The starting design was a 114-residue nanobody, set against an HTH hxlR-type domain-containing protein from bacteria. Proteins of this family are typically DNA-binding regulators of transcription. Every structure and every outcome described here was computed; nothing was measured at the bench. Residues are numbered sequentially along each chain as shown, not by an antibody scheme.

Target sequence: MVIQPPKTYSCAFTFTLDKISGKWKSLVLWYLSNGTLRYSELRKHLAPITQKMLTQTLRELEADALIVRTVYPVVPPKVEYSLTPSAQKLVPIFHMLQEWGIEVGGELGVITACGLKK

Starting design: QVQLVESGGGLVQAEGSLRLSCLVSGDIGIIYSLGWYRQAPGKQREFVARIYGNGLTEYADSVRGRFTISKDNSKKTLYLQMGSLQPEDTAVYYCRLLSDGIYWGQGTQVTVSS

Here is the predicted structure of the unmutated complex.
Amino acid sequence: MVIQPPKTYSCAFTFTLDKISGKWKSLVLWYLSNGTLRYSELRKHLAPITQKMLTQTLRELEADALIVRTVYPVVPPKVEYSLTPSAQKLVPIFHMLQEWGIEVGGELGVITACGLKK
Amino acid sequence: QVQLVESGGGLVQAEGSLRLSCLVSGDIGIIYSLGWYRQAPGKQREFVARIYGNGLTEYADSVRGRFTISKDNSKKTLYLQMGSLQPEDTAVYYCRLLSDGIYWGQGTQVTVSS
């Protein structure tokens, strides 16, 4: 039996990008950095994301151990998503990105809203 | 208008305790984090403690184990419980909110006598 060596990266930042890069992955992680959310709440935050794209994004993040999918056995079923302990370490980093966006995007006058609408 | 109002500062002897409060009011969107910063005379403002929306906390090394940050979402209030206070903790303490923007309070003076 031949055991394949694990994938390696020449740079830690390249590893990071492989796991979290892309519009939808980063945004899912960002919204979950503020707490546990249901599928419908994520979809509302990420409009106009398609159901297919959100489902695929969540599957990939779960496979990479960045999120936890929790199913509650109630009627109708309650499904929630939250960050894993390893992904929790990204929370301060995402908040620094938000601060940068407030400063740079705010000076350009292009920031409208970030977060769940009422 | 978003407003942050600190209270609970004062004069305390070394090894004493204080509890700071920060009342957050106004039309606030999603709170991404709340935190405490401090500035001693002639020094730059420095990070003290932060609590994120999901409950994760961070502390500066100089206060870890002595200070505890917490929040009460129903009262829209951030707290800093400060224990084992030393003269080096003397500073103006500021509350900071990260939401749709960055907001600061006016500060509350903490003075620790030896």
């Amino acid at each position: 039996m031949v055991i394949q060596p694990p994938k390696t990266y020449s740079c830690a930042f390249t590893f990071t990008l492989d796991k979290i890069s892309g519009k939808w992955k980063s945004l899912v992680l960002w919204y979950l950095s503020n707490g546990t959310l249901r599928y419908s709440e994520l979809r509302k935050h990420l409009a106009p994301i398609t159901q297919k794209m959100l489902t695929q994004t969540l599957r990939e993040l779960e496979a990479d151990a960045l999120i936890v999918r929790t199913v509650y056995p109630v009627v109708p079923p309650k499904v929630e998503y939250s960050l894993t302990p390893s992904a929790q370490k990204l929370v301060p980093i995402f908040h620094m990105l938000q601060e940068w966006g407030i400063e740079v995007g705010g000076e350009l006058g292009v920031i409208t809203a970030c977060g769940l609408k009422k | 208008q978003v407003q942050l109002v600190e209270s609970g500062g004062g004069l305390v002897q070394a090894e004493g305790s204080l509890r700071l409060s920060c009342l957050v009011s106004g039309d606030i969107g999603i709170i991404y984090s709340l935190g405490w910063y401090r500035q001693a005379p002639g020094k730059q403002r420095e990070f003290v403690a932060r609590i994120y929306g999901n409950g994760l906390t961070e502390y500066a090394d100089s206060v870890r184990g002595r200070f505890t940050i917490s929040k009460d979402n129903s009262k829209k209030t951030l707290y800093l419980q400060m224990g084992s206070l030393q003269p080096e903790d003397t500073a103006v303490y500021y509350c900071r909110l990260l939401s749709d923007g960055i907001y600061w309070g006016q500060g509350t003076q903490v003075t620790v006598s030896s």

In the predicted complex, the nanobody's three binding loops lay across two helical stretches of the target, one around Trp30 to Asn34 and one from Gln88 to Ile102, and reached the loop near Cys114. From the first loop, binder Ile30 sat against target Asn34, Gly115 and Leu116, while binder Tyr32 rested on target Trp30 and His95. The backbone of Tyr32 also hydrogen-bonded to His95, and its side chain to the backbone of Cys114. From the second loop, binder Tyr52 and Leu56 covered target Val91 and Pro92, with Tyr52 also touching His95. Binder Asn54 hydrogen-bonded to target Gln88 and to the backbone of Ser33. From the third loop, binder Arg96 formed a salt bridge with target Glu99, Leu98 lay against His95, Gln98 and Glu99, and the backbone of Ser99 hydrogen-bonded to Gln98. This design was the first incumbent.

Note on p.Ile30Leu, p.Tyr32Arg, p.Tyr52Phe and p.Ser99Arg, made together: predicted binding stayed about where it was, and the incumbent was kept. Binder Leu30 held only target Asn34, and Arg32 still lay against Trp30 and His95 but lost both of Tyr32's hydrogen bonds. Phe52 kept all of Tyr52's contacts, which suggests that the ring mattered more there than the hydroxyl. Arg99 kept the backbone hydrogen bond to Gln98, though its positive charge came close to target Lys117.

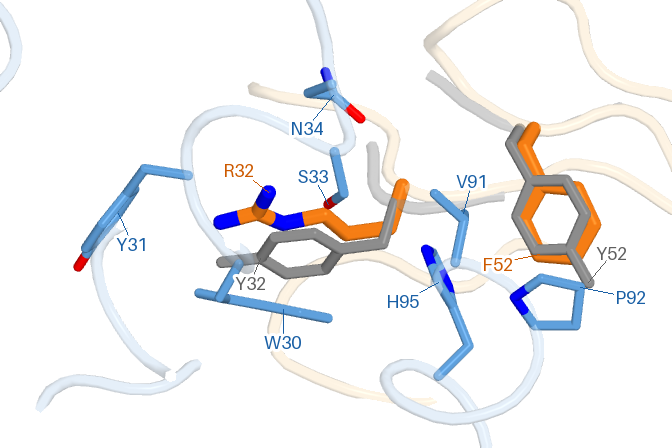
Close-up of p.Tyr32Arg and p.Tyr52Phe, with the old side chains in gray, the new ones in orange and target residues, including Trp30, Val91, Pro92 and His95, in blue. These views use one predicted model apiece and draw its polar contacts as dashes; the description keeps to bonds found in a majority of the models.

Assuming the binder acquired p.Asn54Ser, the complex with the target was expected to be less stable, so the incumbent stayed. Asn54 had hydrogen-bonded to target Gln88 and to the backbone of Ser33, while resting on Ser33 and Asn34. With serine, the model reached no arrangement that could be trusted. The likely reason is size: serine is shorter and has no amide group, so it could hardly replace both hydrogen bonds.

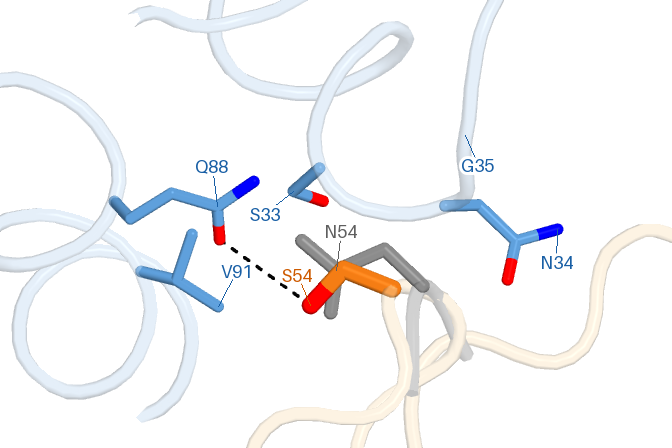
Close-up of p.Asn54Ser, with target Ser33, Asn34 and Gln88 among the residues drawn.

According to the structural model, p.Tyr32Glu, p.Tyr52Leu, p.Leu56Met and p.Asp100Gln together decreased binding to the target. The incumbent was unchanged. Tyr32 had linked target Trp30, His95 and Cys114, Tyr52 and Leu56 had covered Val91 and Pro92, and Asp100 had made only slight contact with target Ile102. None of the four replacements could be placed reliably. Losing two aromatic rings at once may have hurt, but the set does not show which mutation was responsible.

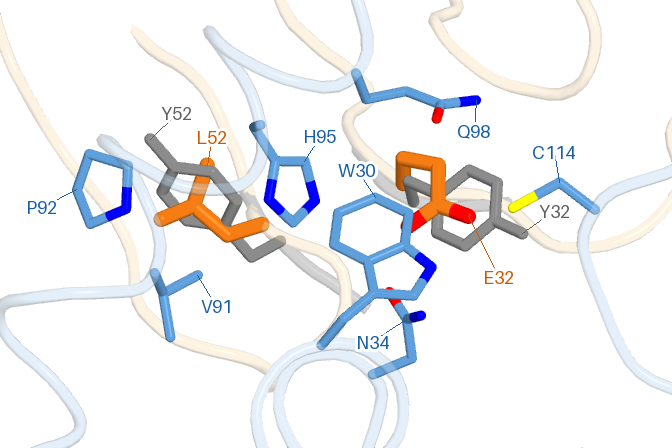
Close-up of p.Tyr32Glu and p.Tyr52Leu, the variant laid onto the earlier design's pose, with target Trp30, Val91, Pro92, His95 and Cys114 among the residues drawn.

Variant p.Asp100Tyr, scored against the target: a predicted loss in affinity, and no change of incumbent. Asp100, in the third loop, had only grazed target Ile102, so few contacts were at stake. The tyrosine had no dependable placement. It is much larger than aspartate and carries no charge, and that bulk may have been hard to fit there.

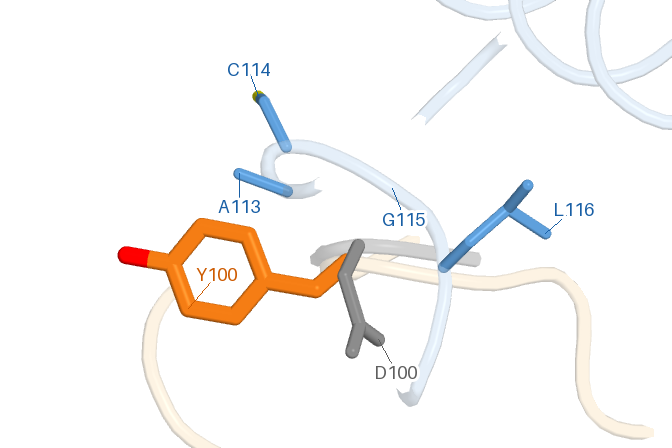
Close-up of p.Asp100Tyr, with target Ala113, Cys114, Gly115 and Leu116 drawn.

My guess, from the computed ranking, was that p.Tyr52Trp weakened binding; the incumbent held. Tyr52 had lain against target Val91, Pro92 and His95. Tryptophan is also aromatic, yet the model could not seat it with any certainty. Since phenylalanine had kept the same contacts in the first variant, the larger size of tryptophan is a more plausible problem than its chemistry.

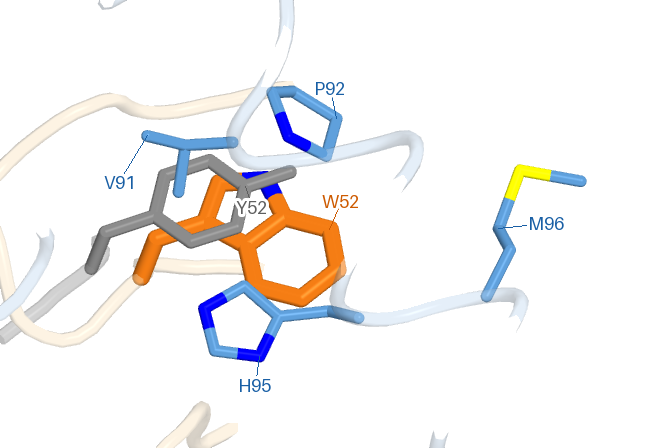
Close-up of p.Tyr52Trp, with target Val91, Pro92, His95 and Met96 drawn.

The predicted outcome of p.Ile31Asn was a gain in binding to the target, and this variant became the incumbent. Ile31 had made only a faint contact with target Asn34. The new Asn31 rested on target Trp30, and its side chain hydrogen-bonded to that residue's backbone. A polar side chain probably suited this spot better than a greasy one because it could make that bond. Nearby, the backbone of Ile30 gained a hydrogen bond to Asn34 and its side chain met His45, while Tyr32 drew away from Trp30 and His95, and Leu98 from Gln98.

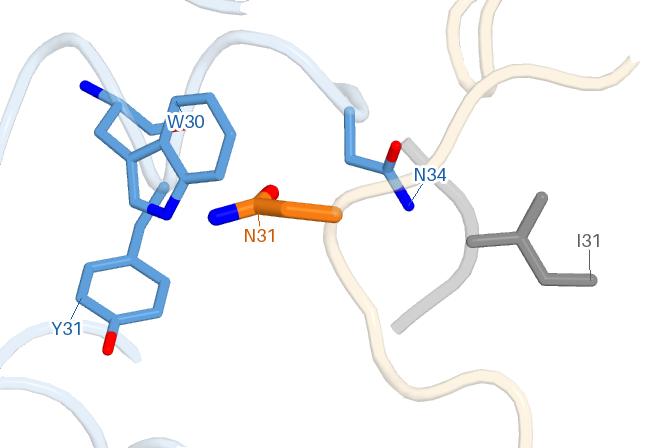
Close-up of p.Ile31Asn, the old binder laid onto the new pose, with target Trp30, Tyr31 and Asn34 drawn.

Note on p.Gly53Leu, tried on the design carrying Asn31: predicted binding went down, and the incumbent remained. Gly53 had scarcely met target Asn34, whereas Leu53 lay firmly against it. Elsewhere, binder Ser33 came to rest on His95, and Asn54 gained a hydrogen bond to the backbone of Gln88. These contacts look like improvements, so they do not explain the result.

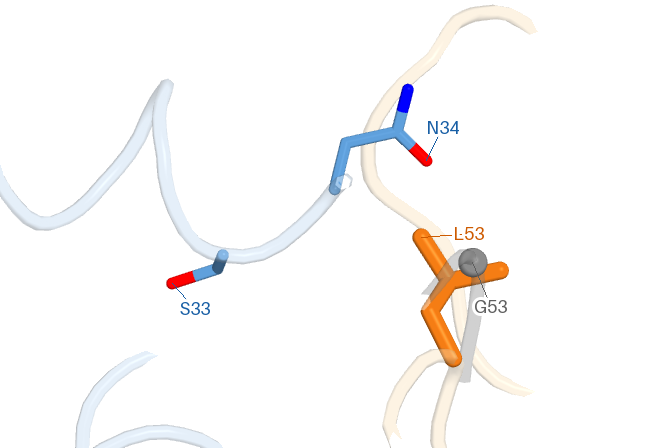
Close-up of p.Gly53Leu, with target Ser33 and Asn34 drawn.

Assuming the binder acquired p.Asn31Glu, p.Tyr32Ala, p.Asn54Leu and p.Arg96Thr together, the complex with the target was predicted to be far less stable. The incumbent stood. Before the change, Asn31 held target Trp30, the backbone of Tyr32 bonded to His95, Asn54 bonded to Gln88 and to the backbone of Ser33, and Arg96 paired with Glu99. No replacement had a reliable position. Threonine has no charge to offer Glu99, which probably contributed, but the share of each mutation cannot be separated.

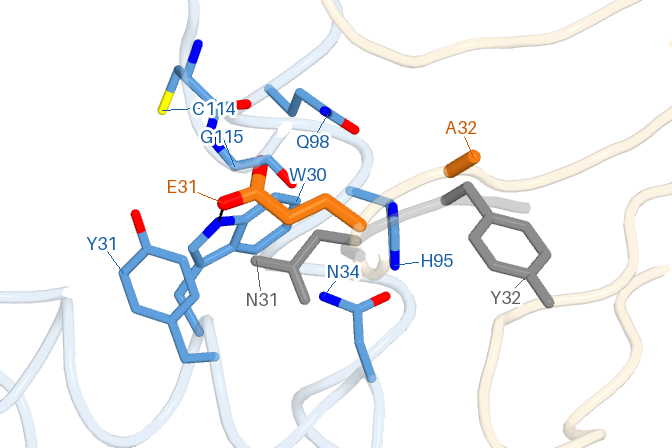
Close-up of p.Asn31Glu and p.Tyr32Ala, with target Trp30, Asn34, His95 and Cys114 among the residues drawn.

According to the structural model, p.Ser33Ala increased binding to the target, and alanine was carried forward in the new incumbent. Ser33, in the first loop, had just brushed target His95; Ala33 rested properly against it. Exchanging a small polar side chain for a small nonpolar one probably favored that contact. Binder Leu98 also regained its place against Gln98.

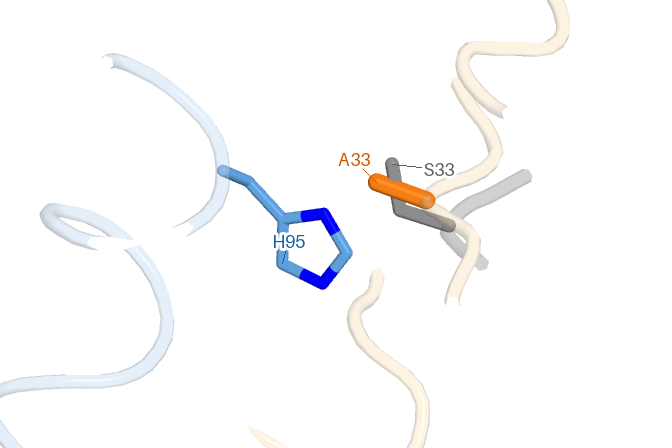
Close-up of p.Ser33Ala, with target His95 drawn.

Variant p.Gly29Val, p.Ile30Thr, p.Gly53Trp and p.Leu98Val, scored against the target: a predicted gain in affinity, and all four mutations passed into the incumbent. Trp53 made the broadest new contact, reaching target Trp30, Ser33, Asn34, Val91, Phe94 and His95 and hydrogen-bonding to Ser33, where Gly53 had touched little. Thr30 gave up Ile30's contacts with Asn34 and His45, but hydrogen-bonded to the backbone of Leu116 through both its side chain and its own backbone. Val29 sat on Cys114, and Val98 kept all of Leu98's contacts. The large aromatic surface of Trp53 may have helped, though the four changes were never separated.

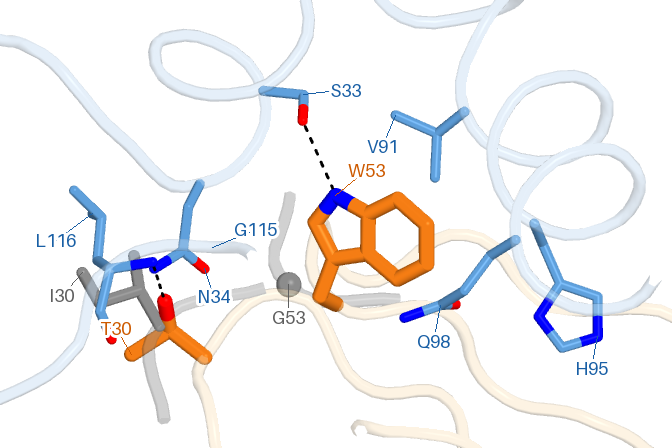
Close-up of p.Gly53Trp and p.Ile30Thr, with target Ser33, Asn34, Val91, His95 and Leu116 among the residues drawn.

My guess, again from computation, was that p.Arg50Ser weakened binding greatly, and the incumbent was retained. Arg50, at the start of the second loop, had rested on target His95. Serine could not be modelled there with confidence. It is far shorter than arginine and uncharged, so it probably could not maintain that contact.

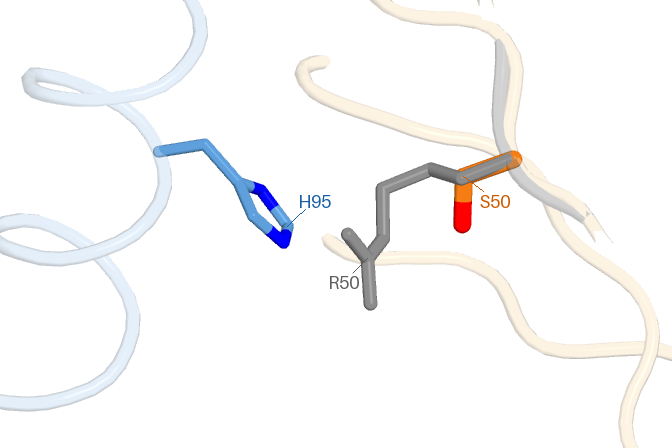
Close-up of p.Arg50Ser, the variant laid onto the earlier design's pose, with target His95 drawn.

The predicted outcome of p.Arg50Ser, p.Tyr52Phe, p.Leu56Gln and p.Gly101Asp was a large loss of binding to the target, leaving the incumbent in place. Arg50 had touched His95, Tyr52 had covered Val91, Pro92 and His95, and Leu56 had rested on Pro92; Gly101 had barely met target Ile102. The model gave no firm position for any of the new side chains. Since p.Arg50Ser alone had already been strongly unfavorable, it may account for much of the drop, and the other three cannot be judged from this set.

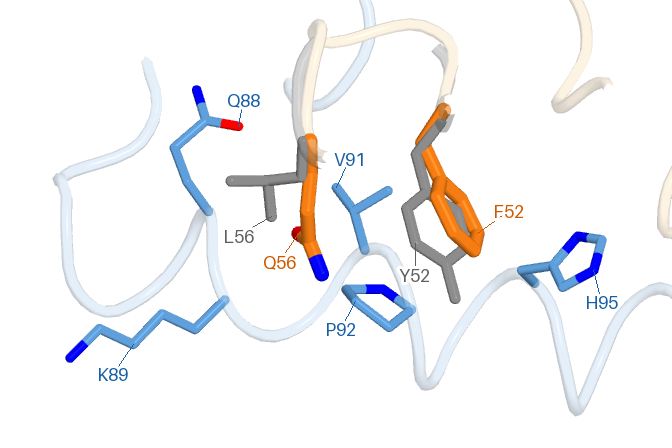
Close-up of p.Tyr52Phe and p.Leu56Gln, the variant laid onto the earlier design's pose, with target Gln88, Val91, Pro92 and His95 among the residues drawn.

Note on p.Tyr32Ala, p.Arg96Lys, p.Asp100Glu and p.Gly101Arg: predicted binding went up, and the four became part of the incumbent. By this stage Tyr32 had no steady contact with the target, so alanine gave up none. Lys96 preserved the salt bridge with Glu99, as expected when one positive charge replaces another. Glu100 lightly touched target Ile102 and Cys114, and Arg101 only skimmed Ile102. Elsewhere, Arg50 gained a hydrogen bond to His95 and Thr30 met Cys114. The gain belongs to the set, not to any one member.

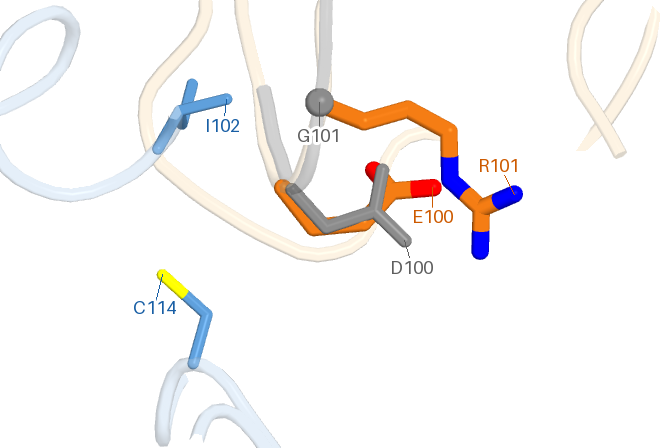
Close-up of p.Asp100Glu and p.Gly101Arg, with target Ile102 and Cys114 drawn.

Assuming the binder acquired p.Leu56Ile, the complex with the target was predicted to be about as stable as before, and the incumbent was not replaced. Leu56 and Ile56 both rested on target Pro92. The two side chains are equally greasy and alike in size, which fits the small effect. The hydrogen bond from Arg50 to His95 disappeared, without a clear penalty.

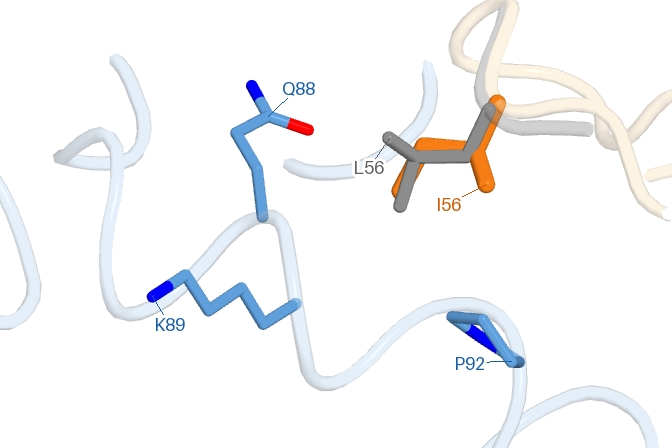
Close-up of p.Leu56Ile, with target Gln88, Lys89 and Pro92 drawn.

According to the structural model, p.Ala33Pro, p.Tyr52Leu, p.Trp53Phe and p.Leu56Ala together decreased binding to the target by a wide margin. The incumbent survived. Pro33 still touched His95, and Leu52 still reached Val91, Pro92 and His95. Phe53, however, lost Asn34, Val91, Phe94, His95 and the hydrogen bond to Ser33, while meeting Gln98 and Leu116 instead. Ala56 lost its hold on Pro92, and Asn31 exchanged its contacts with Trp30 for a hydrogen bond to Asn34. The smaller side chains at 53 and 56 probably covered less of the target, but the blame cannot be divided.

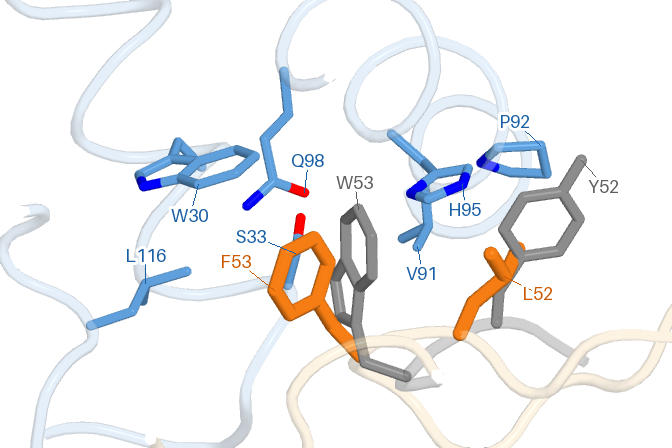
Close-up of p.Trp53Phe and p.Tyr52Leu, with target Trp30, Ser33, Val91, Pro92, His95 and Leu116 among the residues drawn.

Variant p.Thr30Val, p.Arg50Thr, p.Lys96Arg and p.Arg101His, scored against the target: a predicted loss in affinity, with the incumbent kept. Val30 moved from Cys114 to Asn34. Thr50 had no steady contact, where Arg50 had both touched and hydrogen-bonded to His95. Arg96 kept the salt bridge with Glu99, His101 still only skimmed Ile102, and Val98 lost Glu99. The shorter, uncharged threonine at 50 is the likeliest weak point, in line with the earlier serine, though this set does not prove it.

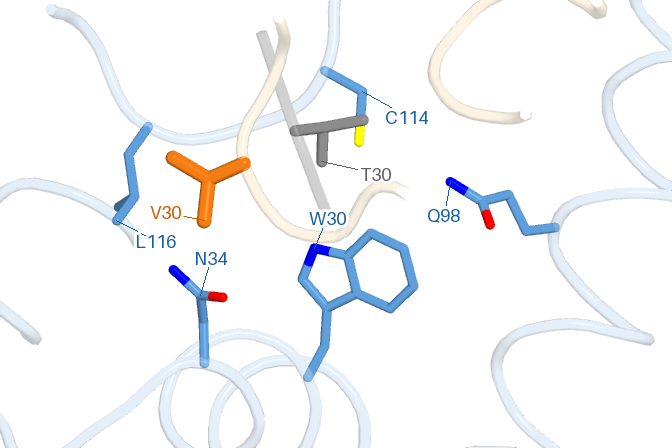
Close-up of p.Thr30Val, with target Trp30, Asn34, Gln98, Cys114 and Leu116 drawn.

My guess, on the computed evidence, was that p.Tyr52Gln weakened binding, so the incumbent kept its tyrosine. Gln52 touched the same target residues as Tyr52: Val91, Pro92 and His95. The contact list therefore does not account for the drop. A plausible reason is that a polar, non-aromatic chain suited Val91 and Pro92 less well than a ring.

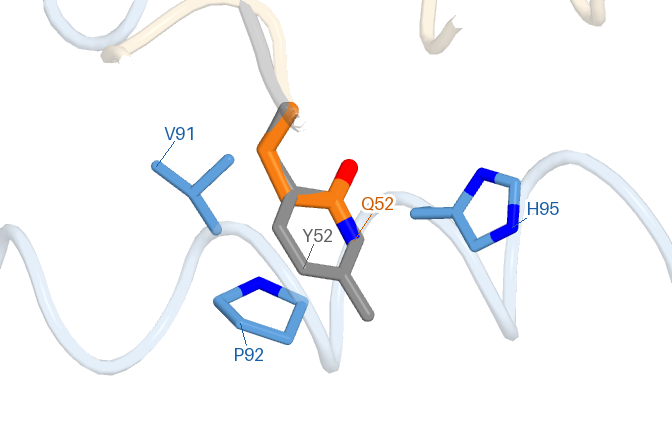
Close-up of p.Tyr52Gln, with target Val91, Pro92 and His95 drawn.

The predicted outcome of p.Asn31Gly was a large loss of binding to the target, and the incumbent was left as it was. Asn31 had by then rested on Trp30 and Asn34, its side chain hydrogen-bonding to Ser33 and to the backbone of Trp30, and its backbone to Gln98. Gly31 kept only a backbone hydrogen bond, now to Asn34, although Thr30 gained contact with Gly115. Glycine has no side chain with which to replace the lost bonds, which probably explains the size of the drop.

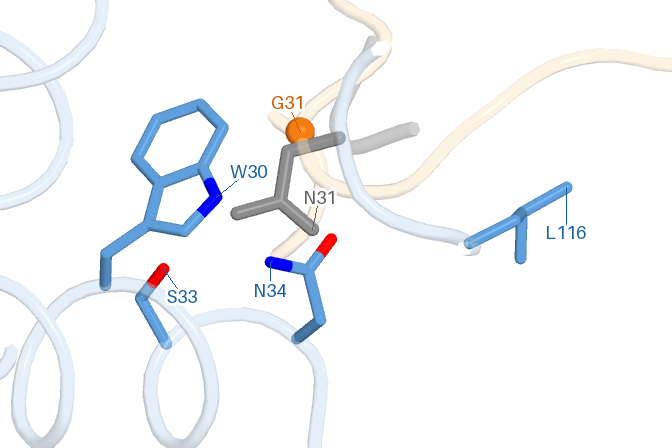
Close-up of p.Asn31Gly, with target Trp30, Ser33, Asn34 and Leu116 drawn.

The overall best was therefore the design that had taken up p.Tyr32Ala, p.Arg96Lys, p.Asp100Glu and p.Gly101Arg on top of the earlier accepted mutations. It was predicted to bind far better than the starting design, with a confidently modelled interface.

Final design: QVQLVESGGGLVQAEGSLRLSCLVSGDIVTNAALGWYRQAPGKQREFVARIYWNGLTEYADSVRGRFTISKDNSKKTLYLQMGSLQPEDTAVYYCKLVSERIYWGQGTQVTVSS

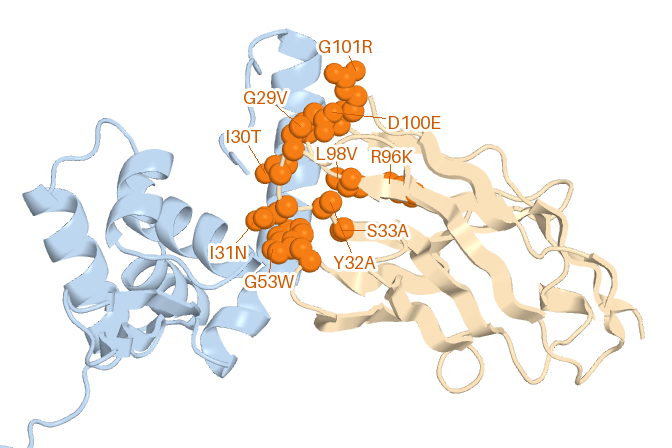
The whole final complex, with the target in pale blue, the binder in pale orange and the side chains that differ from the start as orange spheres.

Taken together, the predictions favored a binder that met this target with a few well-matched side chains. At position 31 they favored asparagine, whose side chain could hydrogen-bond around target Trp30 and Ser33; isoleucine and glycine each did worse in single changes. At 33, alanine against His95 was preferred to serine. At 50, arginine beside His95 looked important, and short replacements were best avoided. At 52, a ring of moderate size suited Val91, Pro92 and His95: tyrosine outranked both tryptophan and glutamine, while phenylalanine was tested only in company, with mixed results. At 54, asparagine was favored over serine for its hydrogen bonds with the target's Gln88 region.

Other lessons were softer. Tryptophan at 53 made the widest contact and arrived in a favorable set, whereas leucine alone was unfavorable there, so bulk by itself was not enough. At 56, leucine and isoleucine were nearly interchangeable against Pro92. At 96, a positive charge, from lysine or arginine, kept the salt bridge with Glu99. At 100, a tyrosine was best avoided, while glutamate was accepted as part of a set. The merits of valine at 29 and 98, threonine at 30, alanine at 32 and arginine at 101 remained unresolved, because none was tested alone. Contact lists were also an imperfect guide: leucine at 53 added contacts and glutamine at 52 kept them, yet both were predicted to bind less well.